Engineer: The target is the USG-1 protein homolog from Azotobacter vinelandii: MSPAIDIAIVGATGTVGAAIVEILEERDFPVGQLHLLASPASAGKSVSFKGRNLRVKSIEAFDFAQVRLVFFAAGQAVTRQYASQARAAGCMLVDLSGALPLQQAPRVVAEVNPQVLEKLEAPCQVTSPASQVVALALALAPLRPLVRWRHLGVTACLPVSSLGREGVAELARQTTELLNGRPPKPRFFDRQIAFNLLGRVGDSDTAGHTGLERRLVEESRQVLDAPELKISVTCLMAPVFFGDSLSLAVQASQAIDPSAVRAALERAPGLELIEPDDCPTVIGDAVGQDVAYVGRVRTGVDDACELDLWIASDNVRKGSALNAVQLAELLIKQGR

The starting design is a 97-residue minibinder: SEDELAMLFGRFLRIWYIAFRLMRQGDKEGAIKKLEEAKKIFEEIKRLDPSNPEIKELVKKIDELIEEVKRGDPNALEKVEELLTELYAIFYELMES

A model of the two together, with the target as the first chain:
């Protein structure tokens, strides 16, 4: 058994932070002292852990020398503000925000590229990538030996929970307004999201790409060890509370054998292949599960060199909190 | 606060979706555990607006649902779906105030 490790969770009152606490307990992670950190406005709340009530503390006064491991499960600004203090205190960092540079804190999906962790200099910094990258990497990594890829097309349908509790609240509010015969009042989004699709998530740069779309490109290349891969990404906001849904189109140099693809997906760790006549959904299949779900595996209508598939994945659990805890488990197994 | 309500609502919705899936899969014990967790979250919401009669009624309906699941009542799954509609209405009322 690994010795107990003192841990801090930054963003402990958010959905992902709460899931980390739950997963640490479920997996019997060797937790010493557990420090739950949030903004001063959230401090003082209680969270249950192993039958005890832990009090959420303000991050502003926290001394990171008290812990060996920090999960950053808040926004990018919080990670940017506190990560250097935690590193200077000698902490291992698992960042979920993506704020740390790819070279300093490589993106790792536990089932895909865990060997990257072996090469990190102490104190280790690692990033659990965007939840959509976790999902796509689980499905695509088993396929890399089968086909030579030319291009990857990604359409990612994001749940409002990907933007935090304000997104969740606004979808609920607008839905109820409309069902009560009232005009929706957008507050968090700039327009109606209930019963709608928003074809952009975040602001575009001068070339027309959002930061999230560029992040998915960069992180996917690193996780798949495919720096030359051409990737096209569209992220849209769907009127869905939880769960990522992705359409993937792979273009290969040679004809793709769907039977070989399905066989590889059946054996793939962290992944569940749905029956051929079905399609996975976030509500029906993925939310609350430790695996991503893949289905609708088929070649292109007129192109045997194209492979199309659909993924449903829990953006909070497998796509975020679970992958982050799995990374921490790998780090402590190495004696780090 | 409105920020605290949004957090609790999001946690409740997620747990409710998990409970629904477990019930469809026939995992009675897992579903009961998640419904109990959902009830605890609603007790937190109740402290924010203790006199709200709709919150009190929903807690009662969750208790009834848990007993129906324990008995293996075939209508429990449909009741989970019906309560979700009521949940949205309650959340809207709380966010309006």
């Amino acid at each position: 058994m690994s010795p107990a490790i003192d841990i801090a969770i930054v963003g402990a009152t958010g959905t992902v932070g709460a899931a980390i606490v739950e997963i640490l307990e479920e997996r019997d992670f060797p937790v010493g002292q557990l420090h739950l950190l949030a903004s001063p406005a959230s401090a003082g709340k209680s969270v249950s852990f192993k039958g005890r009530n832990l009090r959420v503390k303000s991050i502003e006064a926290f001394d990171f020398a008290q812990v060996r491991l920090v999960f950053f499960a808040a926004g990018q600004a919080v990670t940017r503000q506190y990560a250097s203090q935690a590193r200077a205190a000698g902490c291992m960092l698992v960042d979920l925000s993506g704020a740390l540079p790819l070279q300093q804190a490589p993106r790792v999906v536990a089932e895909v590229n865990p060997q990257v962790l072996e090469k990190l200099e102490a104190p280790c910094q690692v990033t659990s990538p965007a939840s959509q990258v976790v999902a796509l990497a689980l499905a695509l990594a088993p396929l890399r030996p089968l086909v030579r890829w030319r291009h990857l097309g990604v359409t990612a349908c994001l749940p409002v929970s990907s933007l935090g509790r304000e997104g969740v609240a606004e979808l609920a509010r607008q839905t109820t307004e409309l069902l009560n015969g009232r005009p929706p009042k957008p507050r968090f989004f700039d327009r109606q999201i209930a019963f709608n699709l928003l074809g952009r998530v975040g602001d575009s740069d001068t070339a027309g790409h959002t930061g999230l779309e560029r992040r998915l490109v960069e992180e996917s290349r690193q996780v798949l060890d495919a720096p030359e891969l051409k990737i096209s990404v569209t992220c849209l906001m769907a009127p869905v509370f939880f769960g990522d849904s992705l359409s993937l189109a792979v273009q290969a140099s040679q004809a793709i054998d769907p039977s070989a693809v399905r066989a590889a997906l059946e054996r793939a760790p962290g992944l569940e292949l749905i029956e051929p006549d079905d399609c996975p959904t976030v509500i029906g299949d993925a939310v609350g599960q430790d695996v991503a779900y893949v289905g609708r595996v088929r070649t292109g209508v007129d192109d045997a060199c194209e492979l199309d598939l659909w993924i449903a994945s829990d953006n909070v659990r497998k796509g975020s909190a679970l992958n982050a805890v799995q990374l921490a488990e790998l780090l402590i197994k190495q004696g780090r | 606060s409105e920020d605290e309500l949004a957090m609790l609502f999001g946690r409740f919705l997620r747990i409710w979706y998990i409970a629904f899936r477990l019930m469809r899969q026939g995992d009675k014990e897992g579903a009961i555990k998640k419904l109990e967790e959902a009830k605890k979250i609603f007790e937190e919401i109740k402290r924010l607006d203790p006199s709200n009669p709709e919150i009190k009624e929903l807690v009662k309906k969750i208790d009834e649902l848990i007993e129906e699941v324990k008995r293996g009542d075939p209508n429990a799954l449909e009741k989970v779906e019906e309560l979700l509609t009521e949940l949205y209405a309650i959340f809207y009322e709380l966010m309006e105030s």

How does it sit?

Analyst: Binder helix 1 lies across the target's F241 and F242 loop, while helix 4 meets the target helix carrying A172 and T176. All structures and outcomes here are computed predictions, not measurements.

Engineer: What is the expected effect of the binder replacement Y88→E?

Analyst: It is expected to diminish binding. On helix 4, tyrosine rests against target F241 and makes a backbone hydrogen bond with T176. Glutamate yields no reliable pose, perhaps because charge suits that nonpolar neighbourhood poorly.

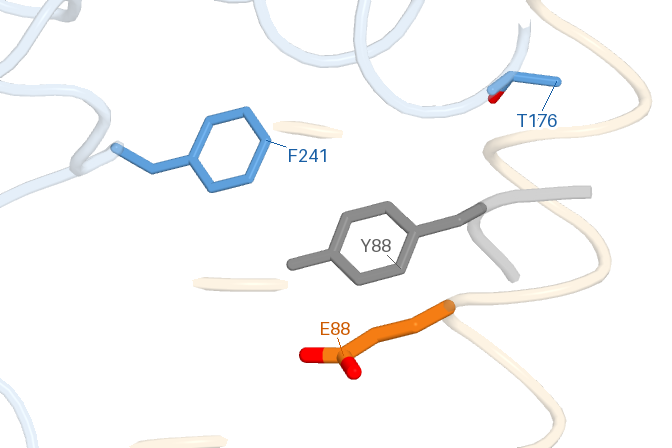
Y88→E beside target T176 and F241, with the old side chain gray, the new one orange and target residues blue. Each close-up shows one of several predicted models, with close polar atoms joined by dashes; the text goes by what most predictions agree on, which may be fewer bonds.

Engineer: Is F9→W, on helix 1, a gain or a loss?

Analyst: A predicted loss. Phenylalanine sits against target V168 and A172, while the tryptophan variant cannot be placed confidently. The larger ring may not fit there.

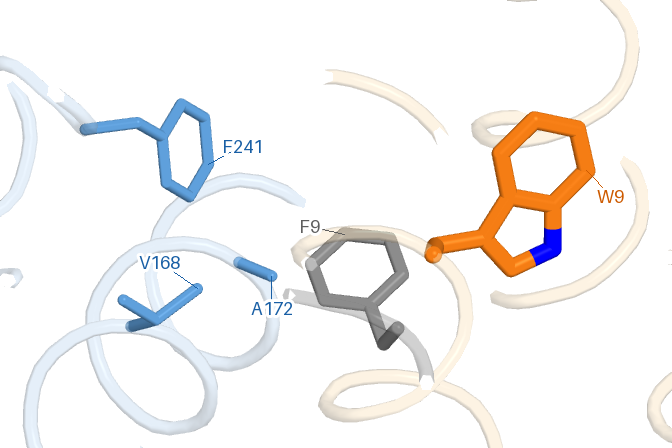
F9→W with target V168, A172 and F241.

Engineer: Would Y88→L bind more weakly or strongly than the parent sequence?

Analyst: Roughly equally, by prediction. Leucine loses the target F241 contact and only grazes A172 and T176. An uncharged side chain seems tolerated even with little contact, but the parent sequence stays.

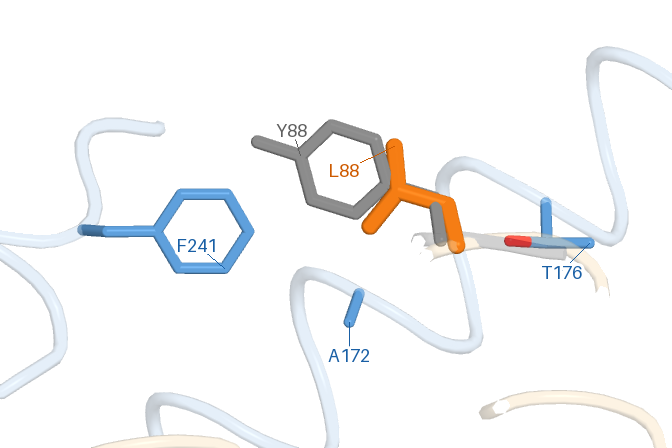
Y88→L with target A172, T176 and F241.

Engineer: What should Y88→F do?

Analyst: It is expected to enhance binding, and it joins the parent sequence. Phenylalanine gives up the hydrogen bond with target T176, keeps F241 and adds A172. A nonpolar ring plausibly fills this spot better than leucine or the more polar tyrosine.

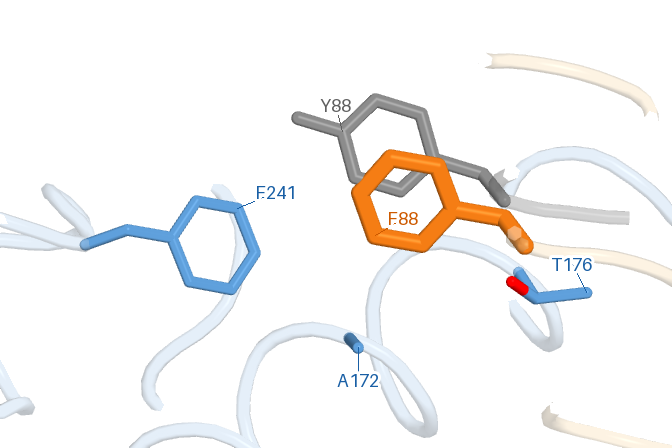
Y88→F with target A172, T176 and F241.

Engineer: Gain or loss for G10→W?

Analyst: A loss, as modelled. Glycine on helix 1 scarcely reaches target V168 and F242. Tryptophan contacts both, plus T15, S161, R165 and V316, but binder Y17 loses target F241. So much bulk may disturb neighbouring packing.

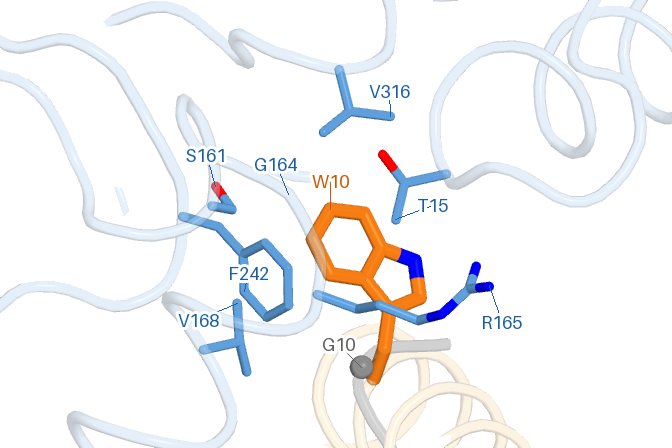
G10→W with target T15, S161, R165, V168, F242 and V316.

Engineer: Would R14→K be weaker or stronger?

Analyst: Much weaker, by prediction. On helix 1, arginine lies against target F242 and V316 and forms a salt bridge with D314. Lysine keeps the charge yet gives no dependable pose, suggesting that arginine's reach or flat, hydrogen-bonding tip matters.

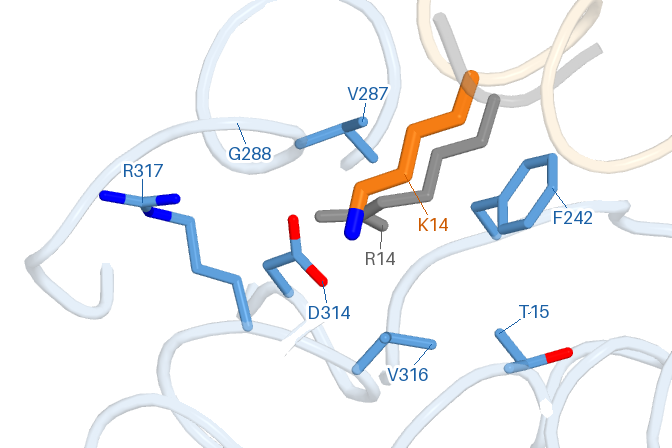
R14→K with target F242, D314 and V316.

Engineer: What is expected from G10→Y together with Y17→F?

Analyst: Greatly enhanced predicted binding, so both enter the parent sequence. Tyrosine reaches target T15, R165, V168 and F242, where glycine offered almost nothing. Further along helix 1, F17 keeps target F241 and F242 and adds I283. Tyrosine may fit where tryptophan is too large, though neither replacement can be credited alone.

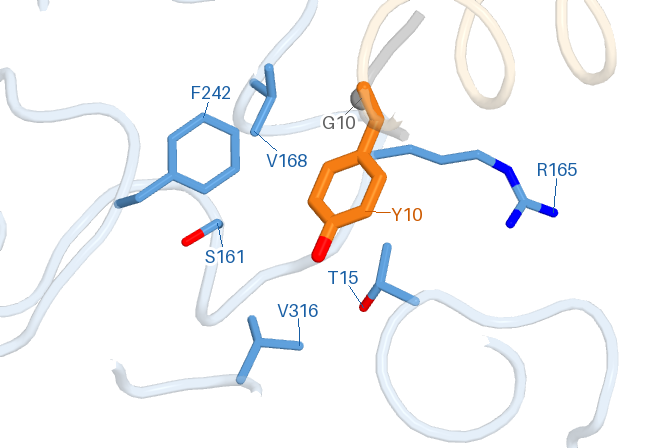
G10→Y with target T15, R165, V168 and F242.

Engineer: Is R14→D a gain or a loss?

Analyst: A large predicted loss, with no trustworthy pose. Arginine pairs with target D314, whereas a short, negative aspartate would probably repel it and cover less of F242.

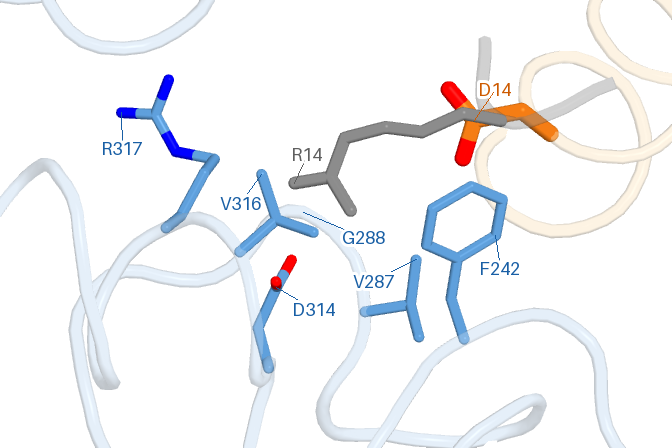
R14→D with target F242, D314 and V316.

Engineer: Would L13→N with A89→N be weaker or stronger?

Analyst: Far weaker, as computed. Leucine on helix 1 nestles against target F241 and F242; asparagine only brushes F242, and the binder shifts. Position 89 on helix 4 makes no steady contact either way. Lost hydrophobic packing is the likelier cause, although the replacements come together.

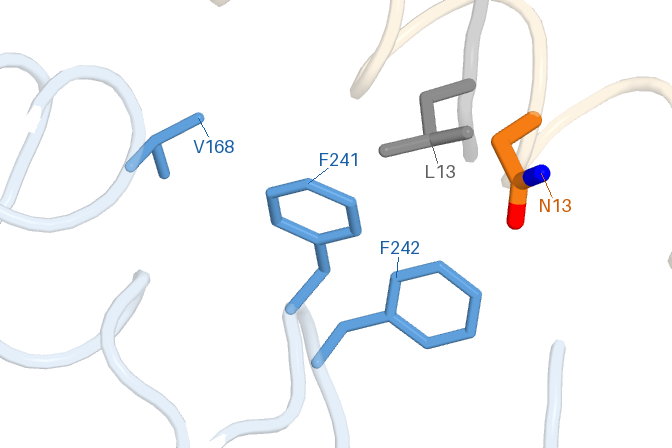
L13→N with target V168, F241 and F242.

Engineer: What effect should A6→M with A89→E have?

Analyst: They are expected to enhance binding, and both are carried forward. On helix 1, alanine touches only target R165, while methionine extends to E166 and A169 too. Glutamate gives binder position 89 a hydrogen bond to target N180. Either or both could be responsible.

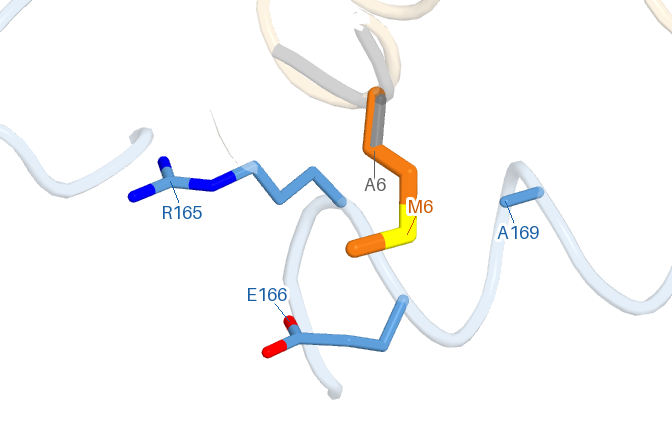
A6→M with target R165, E166 and A169.

Engineer: Does the Y92→T variant gain or lose?

Analyst: It loses, by prediction. Tyrosine on helix 4 spans target R173, T176, E177 and R182, hydrogen-bonding to the last. Threonine merely skims R173 and T176, and binder E89 loses its bond to target N180. The smaller side chain apparently cannot cover this patch.

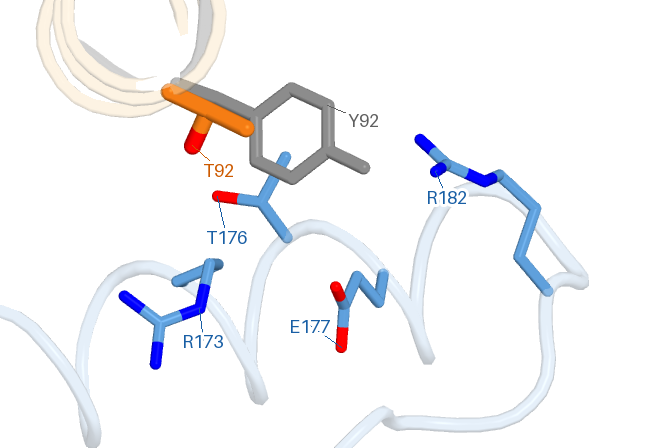
Y92→T with target R173, T176, E177 and R182.

Engineer: Is M7→W with Y10→I weaker or stronger than the parent sequence?

Analyst: Predicted to be much weaker. Methionine on helix 1 contacts target T15 and R165; tryptophan instead meets V47 and hydrogen-bonds to the T13 backbone. Isoleucine keeps target R165, V168 and F242 but also leaves T15. Uncovering T15 may contribute, though the two effects cannot be separated.

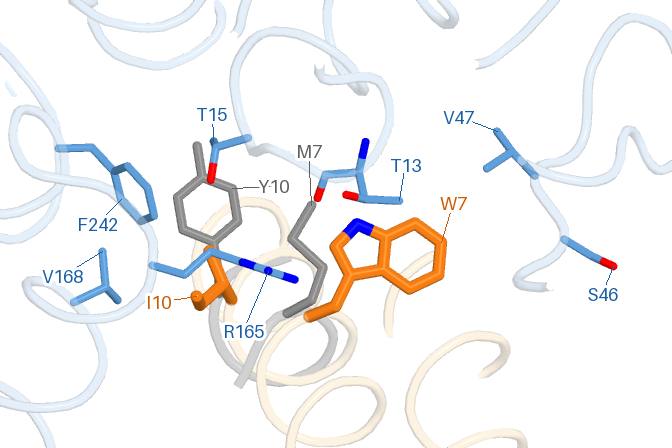
M7→W and Y10→I with target T13, T15, V47, R165, V168 and F242.

Engineer: What is the expected effect of R14→M?

Analyst: It is expected to diminish binding sharply. Arginine's contacts with target F242 and D314 give way to an uncertain pose. Methionine is long but cannot form the salt bridge, so length alone seems insufficient.

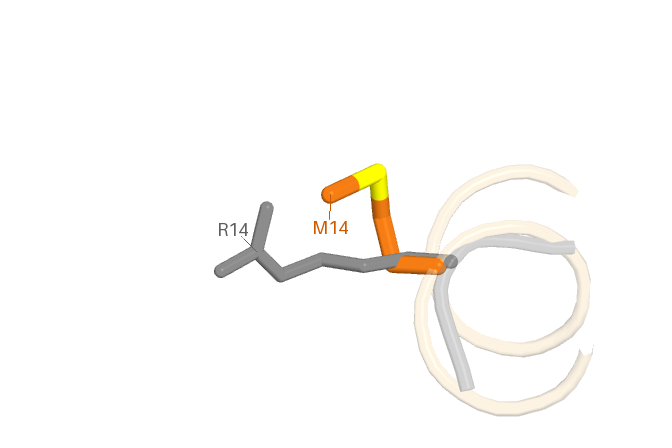
R14→M, with the old binder laid onto the new pose and no target residue near enough to draw.

Engineer: Is D3→S with M6→A a gain or a loss?

Analyst: A large computed loss. On helix 1, aspartate forms salt bridges with target K45 and R165, while serine hardly reaches R165 and A169. Alanine touches target V168 and A169, giving up methionine's R165 and E166, and the pose shifts. Together the original residues probably anchor this end of the helix.

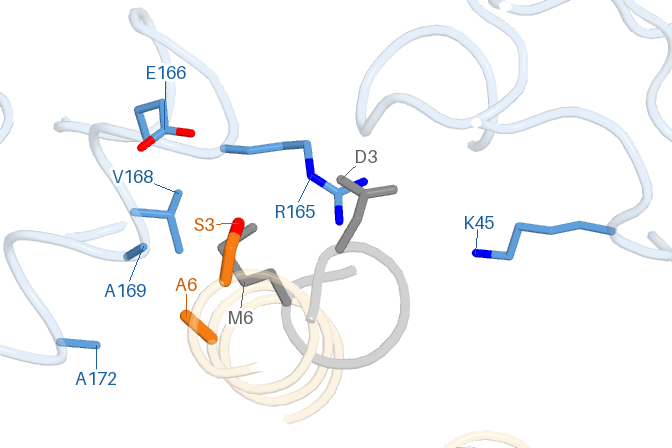
D3→S and M6→A with target K45, R165, E166, V168 and A169.

Engineer: Which variant ranks best overall?

Analyst: The one carrying A6→M, G10→Y, Y17→F, Y88→F and A89→E, which has a confidently modelled interface and is predicted to bind far better than the start: SEDELMMLFYRFLRIWFIAFRLMRQGDKEGAIKKLEEAKKIFEEIKRLDPSNPEIKELVKKIDELIEEVKRGDPNALEKVEELLTELFEIFYELMES

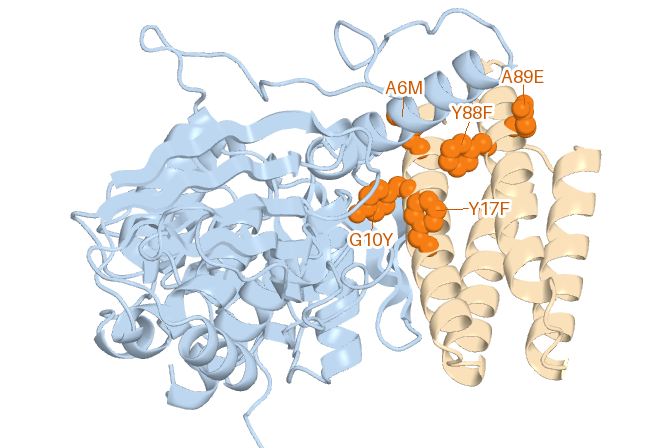
The final complex, with the target pale blue, the binder pale orange and side chains differing from the start as orange spheres.

Engineer: What does this target want from a binder?

Analyst: The predictions favor arginine at binder position 14, facing target D314, and hydrophobic cover for target F241 and F242 from binder Y10, L13, F17 and F88. Binder F9 and Y92 supply well-fitting rings against the target helix. At the edges, they favor binder D3 near target K45 and R165, binder M6 beside target R165, and binder E89 near target N180. Support for the choices at 3, 6, 10, 13, 17 and 89 comes from paired replacements.

They disfavor lysine, aspartate or methionine at binder position 14, tryptophan at 9 or 10, glutamate at 88, threonine at 92 and probably a polar residue at 13. Matching each patch in size and chemistry appears to matter more than adding contacts.